# Fitting a minibinder to a hemerythrin-like surface

How does a small protein grip a surface that mixes positive charge with exposed hydrophobic side chains? Charged groups are costly to pull out of water without a partner, while leucines and tryptophans favor being covered. This site on a hemerythrin-like domain-containing protein from Salinimicrobium presents both, spread over helices and loops.

Target sequence: MTKPIVRHEALKPLSRDHHHGLLLCWKIREGIKKQVSPARIKNYTDYFFTSQLRPHFRFEEREIFPLLGSYHSMKERAVNEHRRLEFLFKEEASVEIFTAIETELNRHIRFEERELFQELQKTASKEALQNITNKEEEVRTPDPEDWDDKFWLKEES

Starting minibinder, 64 residues in three helices: MKYFDSEEKMYEAYTLIDDVQDKYGSKKNKELDDLVNELYIALLKEDYEGIIKLVKKIEKKAEQ

A model of the two together, with the target as the first chain:
């Protein structure tokens, strides 16, 4: 049986954000598979990006990535991927754009969970991690599941 | 009704789903793909016990 990765308490809220991002990737795949109109998918990806993902990226850039040090290659990669994803989320609705979002967001989240956060847990001080916890308590974001048009679920016909 | 038994258990569930997807998502097997979809549905319902059962089922099926 596969054993779960142990995540430091200070990073668990960010990992929860990442898991909602993986859920978004799945919701996009379901929308494409079911041939849901691009406009319906775009409405949700706009909501998710604005309410969840962009604030999450800004928090990481402000409070998390600096803890890796000034010239860390993982920090540069993560920031570049944030800018690339922000570009994709702003593009016009199309299956091609949604496929790129699904693929690239999934890859980005896996990189942060498996490599960047693991590195941070190894090298950050207890004081730095406690500061993250305090800053997270100040942030409030909408529920990503508070959405009426749940196109990823089975529809009655 | 959603239940959060513990934040730690739900974090473990998300990690298990990611591991399963990574290990078995590339096998191009419809039955495994359907089971993985069931994992995401269980995650939406925050059904930790259902997730654990599905992971075991996927692992057993993948050994066939």

All structures and binding changes here come from a computer model evaluating predicted interfaces, not from measurement. Each variant makes swaps in the binder and is compared with the current lead, the best design so far. Swaps carry forward only when a variant takes that place.

## Helix 1 and the target's N-terminal region

Q: Binder Glu12 rests against target Pro4. What does E12R do?

A: The swap is predicted to be neutral. Arg12 only grazes the proline, and the tolerated charge reversal suggests that charge matters little here.

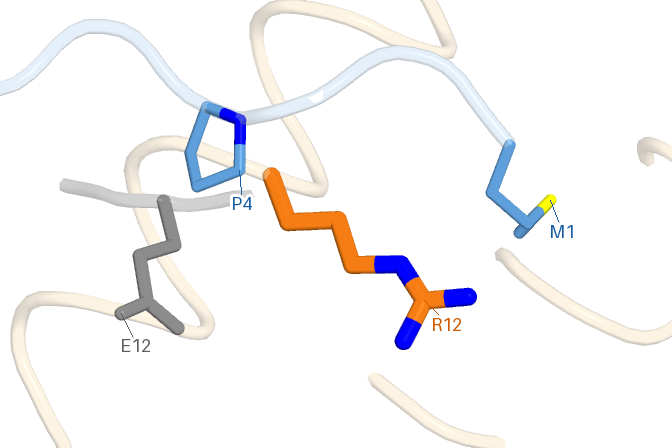
E12R near target Met1 and Pro4, with the old side chain gray, the new one orange and target residues blue. In every panel, a dashed line is a polar contact in that particular model; only those that persist from model to model count as bonds in the text.

Q: Binder Tyr11 hydrogen-bonds to target Arg7 and lies against Ser15 and His19, while binder Lys56 touches target Met1. What about Y11N with K56Y?

A: Computed binding goes down. No reliable pose emerges, so the loss of ring packing at position 11 is only a possible cause.

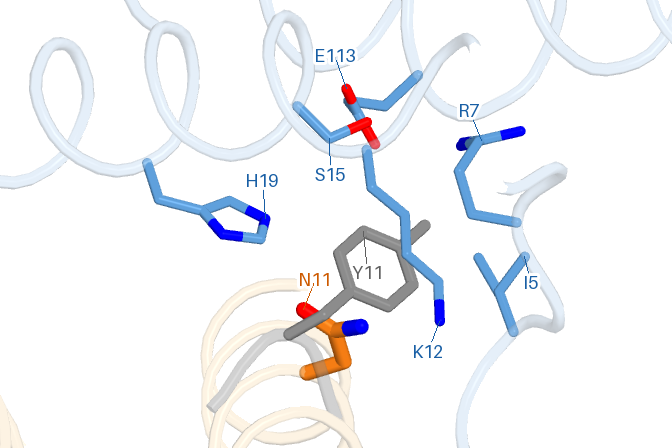
Y11N, overlaid on the earlier pose, near target Arg7, Ser15 and His19.

Q: Binder Glu7 forms a salt bridge with target Arg16, and binder Asp19 touches target Thr2. How do E7D and D19E fare?

A: Computed binding holds roughly steady. The shorter Asp7 loses its bridge, while Glu19 still reaches the threonine. A new hydrogen bond from binder Gln21 to target Arg29 may compensate.

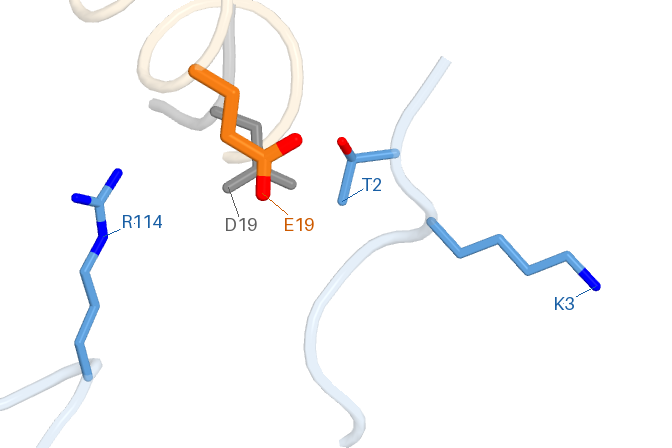
D19E near target Thr2, Lys3 and Arg114.

Q: Y11K replaces the ring beside target His19, and I41F alters a contact with target Trp26. What follows?

A: The predicted effect is negative, and the pose is uncertain. Lysine could be repelled by nearby positive charges, or phenylalanine could crowd the tryptophan.

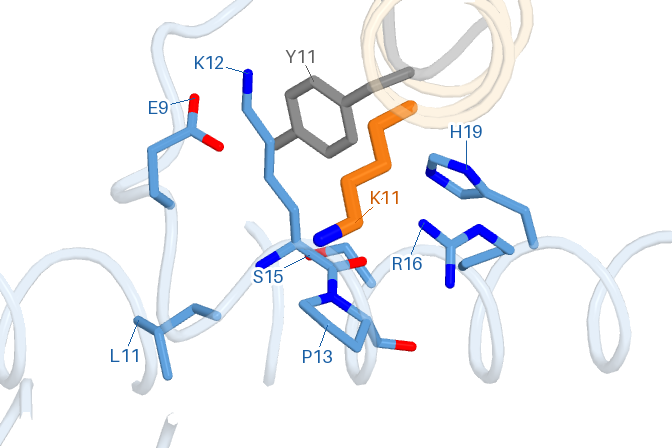
Y11K, overlaid on the earlier pose, near target Lys12, Arg16 and His19.

Q: Binder Glu8 brushes target Lys12, and binder Glu12 meets target Pro4. What comes of E8S with E12M?

A: The pair is predicted to be neutral. Met12 keeps the proline contact, Ser8 has no stable partner, and the pose shifts. Neither glutamate appears essential.

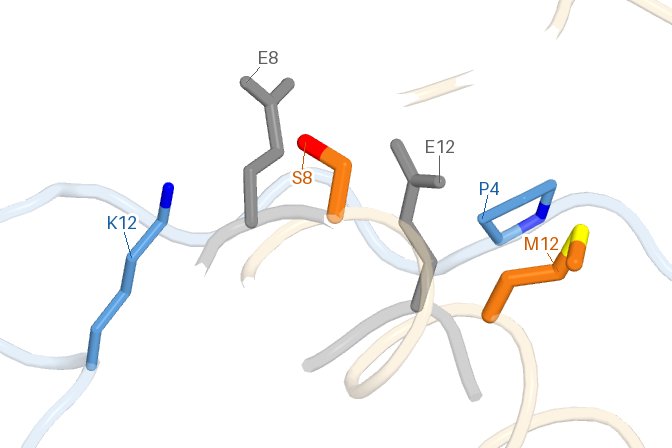
E12M and E8S with target Pro4 and Lys12.

Q: Binder Tyr11 contacts target Arg7, and binder Asp22 pairs with target Arg110 and Arg114. What happens with Y11E and D22E?

A: Computed binding is about unchanged, although the binder cannot be placed with confidence. An acid among positive neighbors might offset the missing ring, but that is speculation.

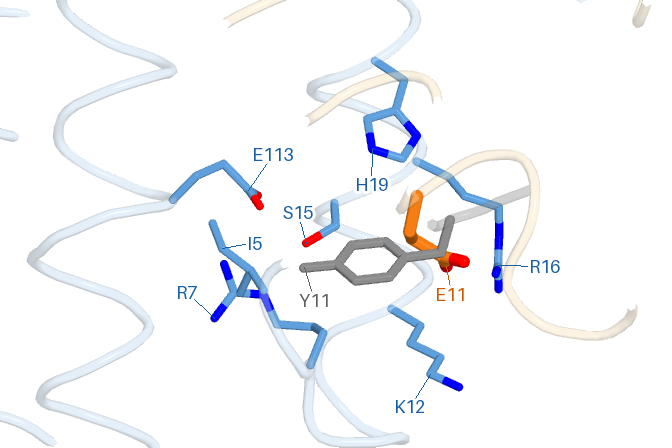
Y11E among target Arg7, Lys12, Arg16 and His19.

Q: Binder Glu59, on helix 3, touches target Met1 and hydrogen-bonds to target Thr2. Does E59I change anything?

A: The predicted effect is neutral. Ile59 makes no lasting contact with the target, suggesting that this attachment to its N-terminus contributes little.

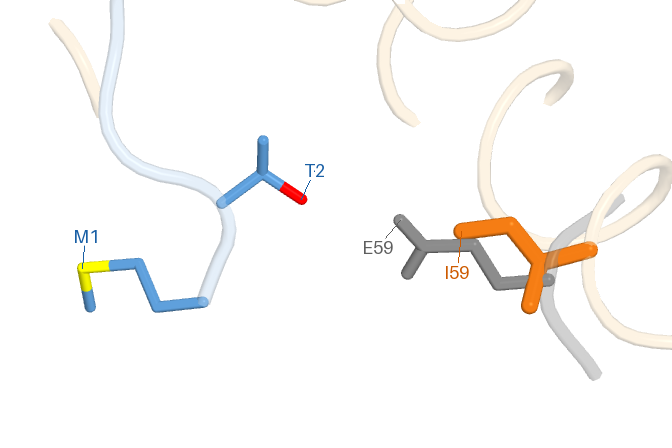
E59I beside target Met1 and Thr2.

## The surface around target His19 and Trp26

Q: Binder Tyr11 hydrogen-bonds to target Arg7, and binder Tyr40 leans on target Trp26. What if Y11F and Y40F remove both hydroxyls?

A: Together they are predicted to boost binding, and this variant becomes the current lead. Phe11 gives up the hydrogen bond but nestles against target Arg7, Lys12, Ser15 and His19, while Phe40 stays on the tryptophan. Plain rings may be cheaper to bury, though either swap could be responsible.

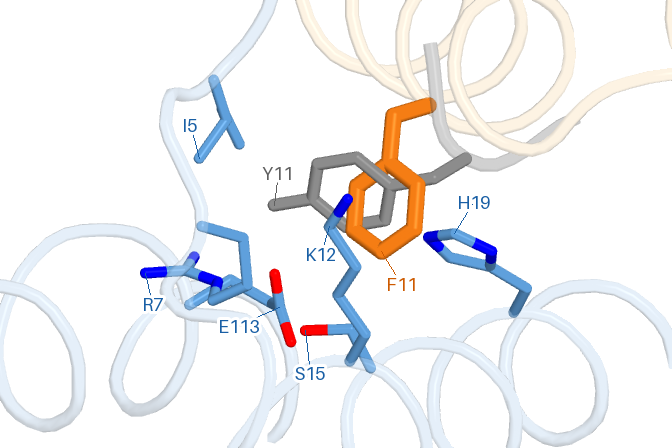
Y11F among target Arg7, Lys12, Ser15 and His19.

Q: Binder Tyr14 covers target His19 and Leu22, and binder Asp19 hydrogen-bonds to target Thr2. How does Y14K with D19A compare?

A: This variant is predicted to be deleterious. Lys14 scarcely reaches the histidine, and Ala19 only skims the threonine. Lost ring packing, the lost hydrogen bond or both probably account for it.

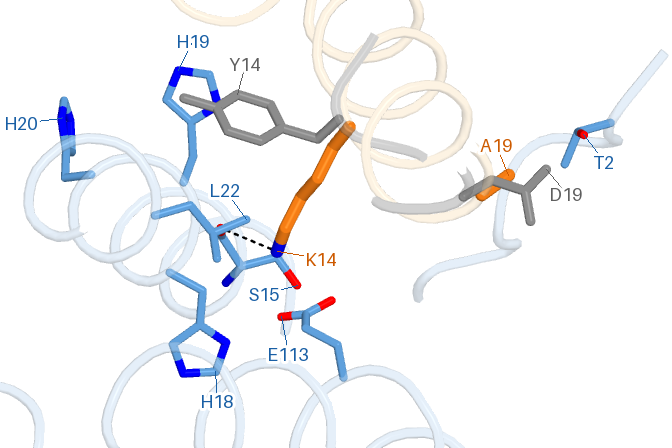
Y14K and D19A near target Thr2, His19 and Leu22.

Q: Binder Asp18 forms salt bridges with target Arg110 and Arg114, and binder Phe40 meets target Trp26. What do D18S and F40W do together?

A: Computed binding falls. In a shifted pose, Trp40 spreads across target Leu22, Leu23 and Trp26, while Ser18 hardly engages the arginines. Losing the charge pairing may outweigh any added packing.

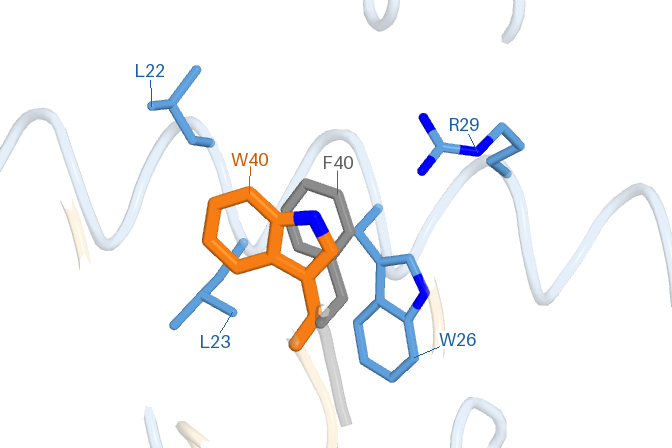
F40W, made alongside D18S, with target Leu22, Leu23, Trp26 and Arg29.

Q: What does F40W do alone, replacing that same ring on target Trp26?

A: It is predicted to be beneficial and joins the current lead. Trp40 again reaches target Leu22, Leu23 and Trp26, and its larger ring probably buries more of this hydrophobic patch. The comparison also identifies D18S as the liability in the previous variant.

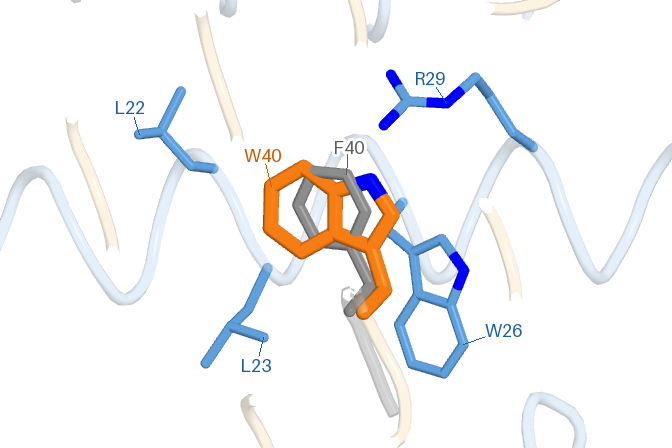
F40W alone with target Leu22, Leu23, Trp26 and Arg29.

## The salt bridges and helix 2

Q: Binder Asp18 now hydrogen-bonds to target Asn106 besides pairing with the arginines, and binder Leu44 sits on target Leu23 and Trp26. What about D18S with L44A?

A: The combination is predicted to diminish binding. Ser18 has a backbone hydrogen bond with target Arg114 in place of the salt bridges, and Ala44 retains only the tryptophan contact. The earlier comparison makes the missing charge the likelier cause.

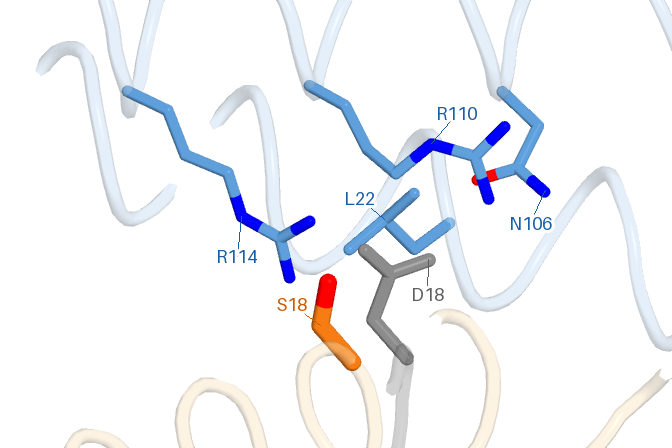
D18S near target Leu22, Asn106, Arg110 and Arg114.

Q: Binder Glu7 pairs with target Lys12 and Arg16, though close to target Glu9, and binder Asn37 hydrogen-bonds to target Trp26. How do E7A and N37V fare?

A: Computed binding drops sharply, and no dependable pose is found. Neither new side chain can form those polar interactions, a plausible explanation that leaves each swap's share unknown.

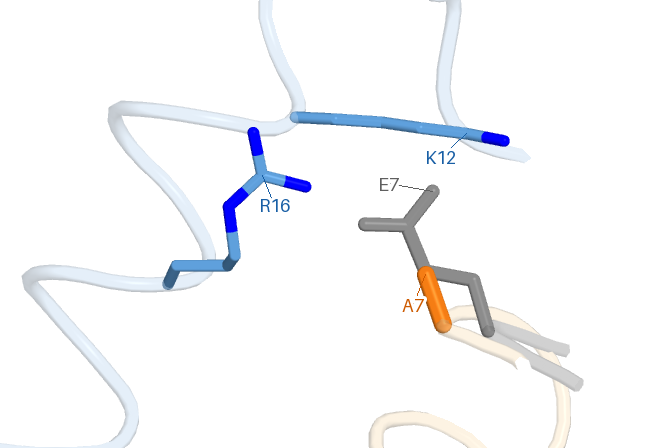
E7A, overlaid on the earlier pose, with target Lys12 and Arg16.

Q: Binder Asp19 now hydrogen-bonds to target Thr2 and pairs with target Arg114. What does lengthening it through D19E do?

A: The predicted effect is negative. Glu19 keeps both interactions, so its contacts do not explain the result, although a bridge from binder Asp33 to target Lys33 disappears. The same swap is tolerated alongside E7D in the starting design, so context seems to matter.

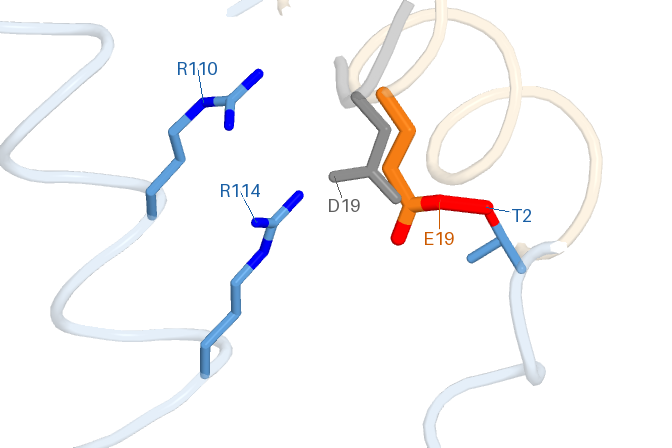
D19E with target Thr2, Arg110 and Arg114.

Q: Binder Ile41 and Leu44 both touch target Trp26, and the leucine also meets target Leu23. What comes of I41L with L44A?

A: Computed binding goes up, and both swaps enter the current lead. Leu41 stays against the tryptophan, Ala44 lightly brushes target Leu23, Trp26, Glu145 and Trp152, and binder Lys45 now reaches target Leu153. Reshaping this face may help helix 2 settle against the target's C-terminal loop, but neither swap is tested alone.

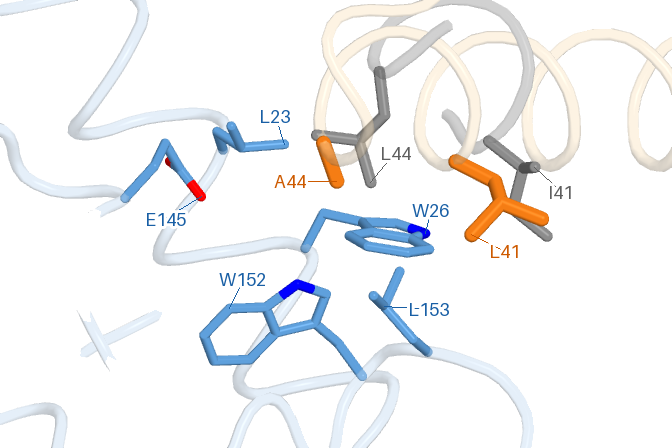
L44A and I41L near target Leu23, Trp26, Trp152 and Leu153.

## Along the target helix from His19 to Glu30

Q: Binder Leu43 has no consistent target partner, and binder Glu59 touches target Met1. What happens with L43H and E59Q?

A: The pair is predicted to be strongly deleterious. His43 hydrogen-bonds to target His19 and touches target Leu23, while Gln59 loses contact. Meanwhile, binder Phe11 leaves target His19 and binder Asp18 loses its salt bridges. Since E59I is tolerated, the new histidine is the likelier cause, perhaps gaining contacts at the expense of more valuable ones.

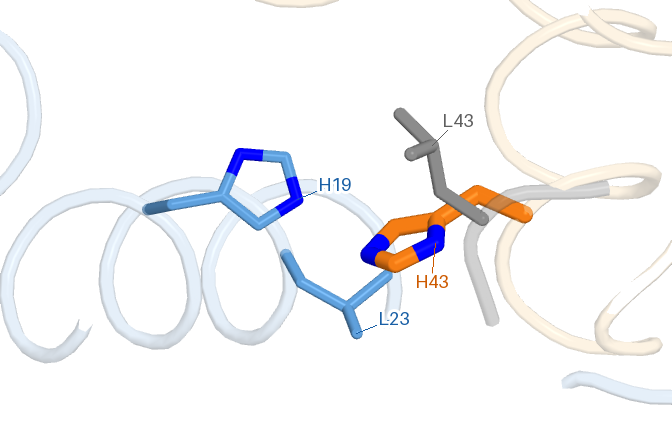
L43H beside target His19 and Leu23.

Q: D18S replaces the acid paired with target Arg110 and Arg114, and N37H replaces the amide hydrogen-bonded to target Trp26. What is the result?

A: Computed binding goes down steeply. The binder adopts a different pose, with His37 against target Trp26, Leu153 and Lys154, and Ser18 disengaged. The original polar interactions may help hold the helices in register.

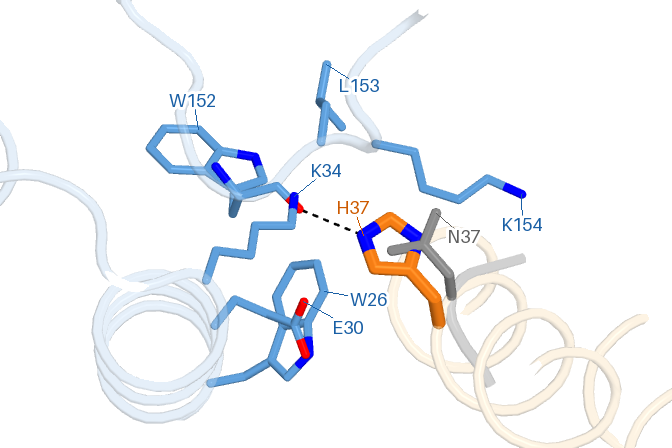
N37H, with the old binder overlaid on the new pose, near target Trp26, Leu153 and Lys154.

Q: Binder Tyr14 lies on target His19, while binder Lys23 has no steady partner on the target. How does Y14I with K23A compare?

A: These swaps are predicted to diminish binding. Ile14 still meets the histidine and Ala23 remains uninvolved, so the contacts offer no clear explanation. A flat ring may fit against histidine better than a branched chain does.

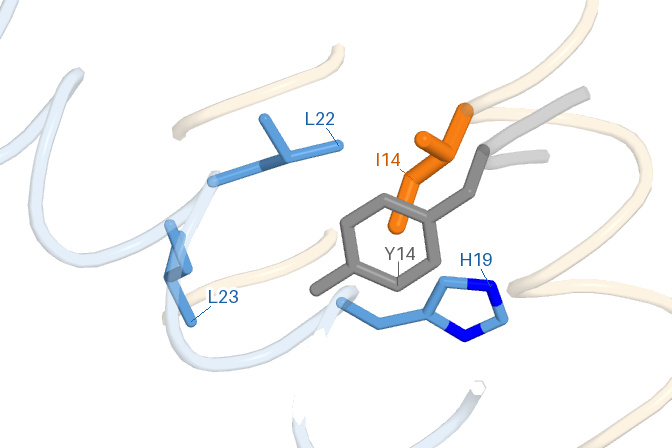
Y14I with target His19, Leu22 and Leu23.

## The whole interface

The best design carries Y11F, Y40W (by way of phenylalanine), I41L and L44A. Its predicted binding is far better than the starting design's, and its interface is modelled with confidence.

Final sequence: MKYFDSEEKMFEAYTLIDDVQDKYGSKKNKELDDLVNELWLALAKEDYEGIIKLVKKIEKKAEQ

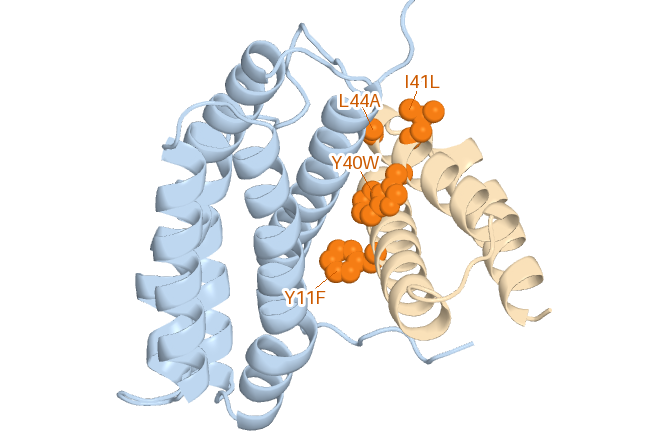
The final complex, with the target pale blue, the binder pale orange and side chains that differ from the start as orange spheres.

The predictions favor hydrophobic rings supported by well-placed acids. On binder helix 1, that means Phe11 and Tyr14 against target His19. On helix 2, it means Trp40 across target Leu22, Leu23 and Trp26, the only gain traced to a single swap, with Leu41 and a small Ala44 favored as a pair.

Among the binder's polar residues, the clearest case is for an acid at position 18, facing target Arg110 and Arg114 alongside binder Asp22. The predictions also prefer aspartate to glutamate at position 19 in the Trp40 background, near target Thr2. Paired swaps more tentatively support keeping an acid at binder position 7, near target Arg16, and binder Asn37 hydrogen-bonded to target Trp26.

Binder positions 8, 12 and 59 appear tolerant. The predictions argue against removing the charge at 18 and, with less certainty, against asparagine or lysine at 11, losing the ring at 14, or histidine at 43. Added contacts seem to offer little on this surface when they cost the binder its pairing between position 18 and the target's arginines.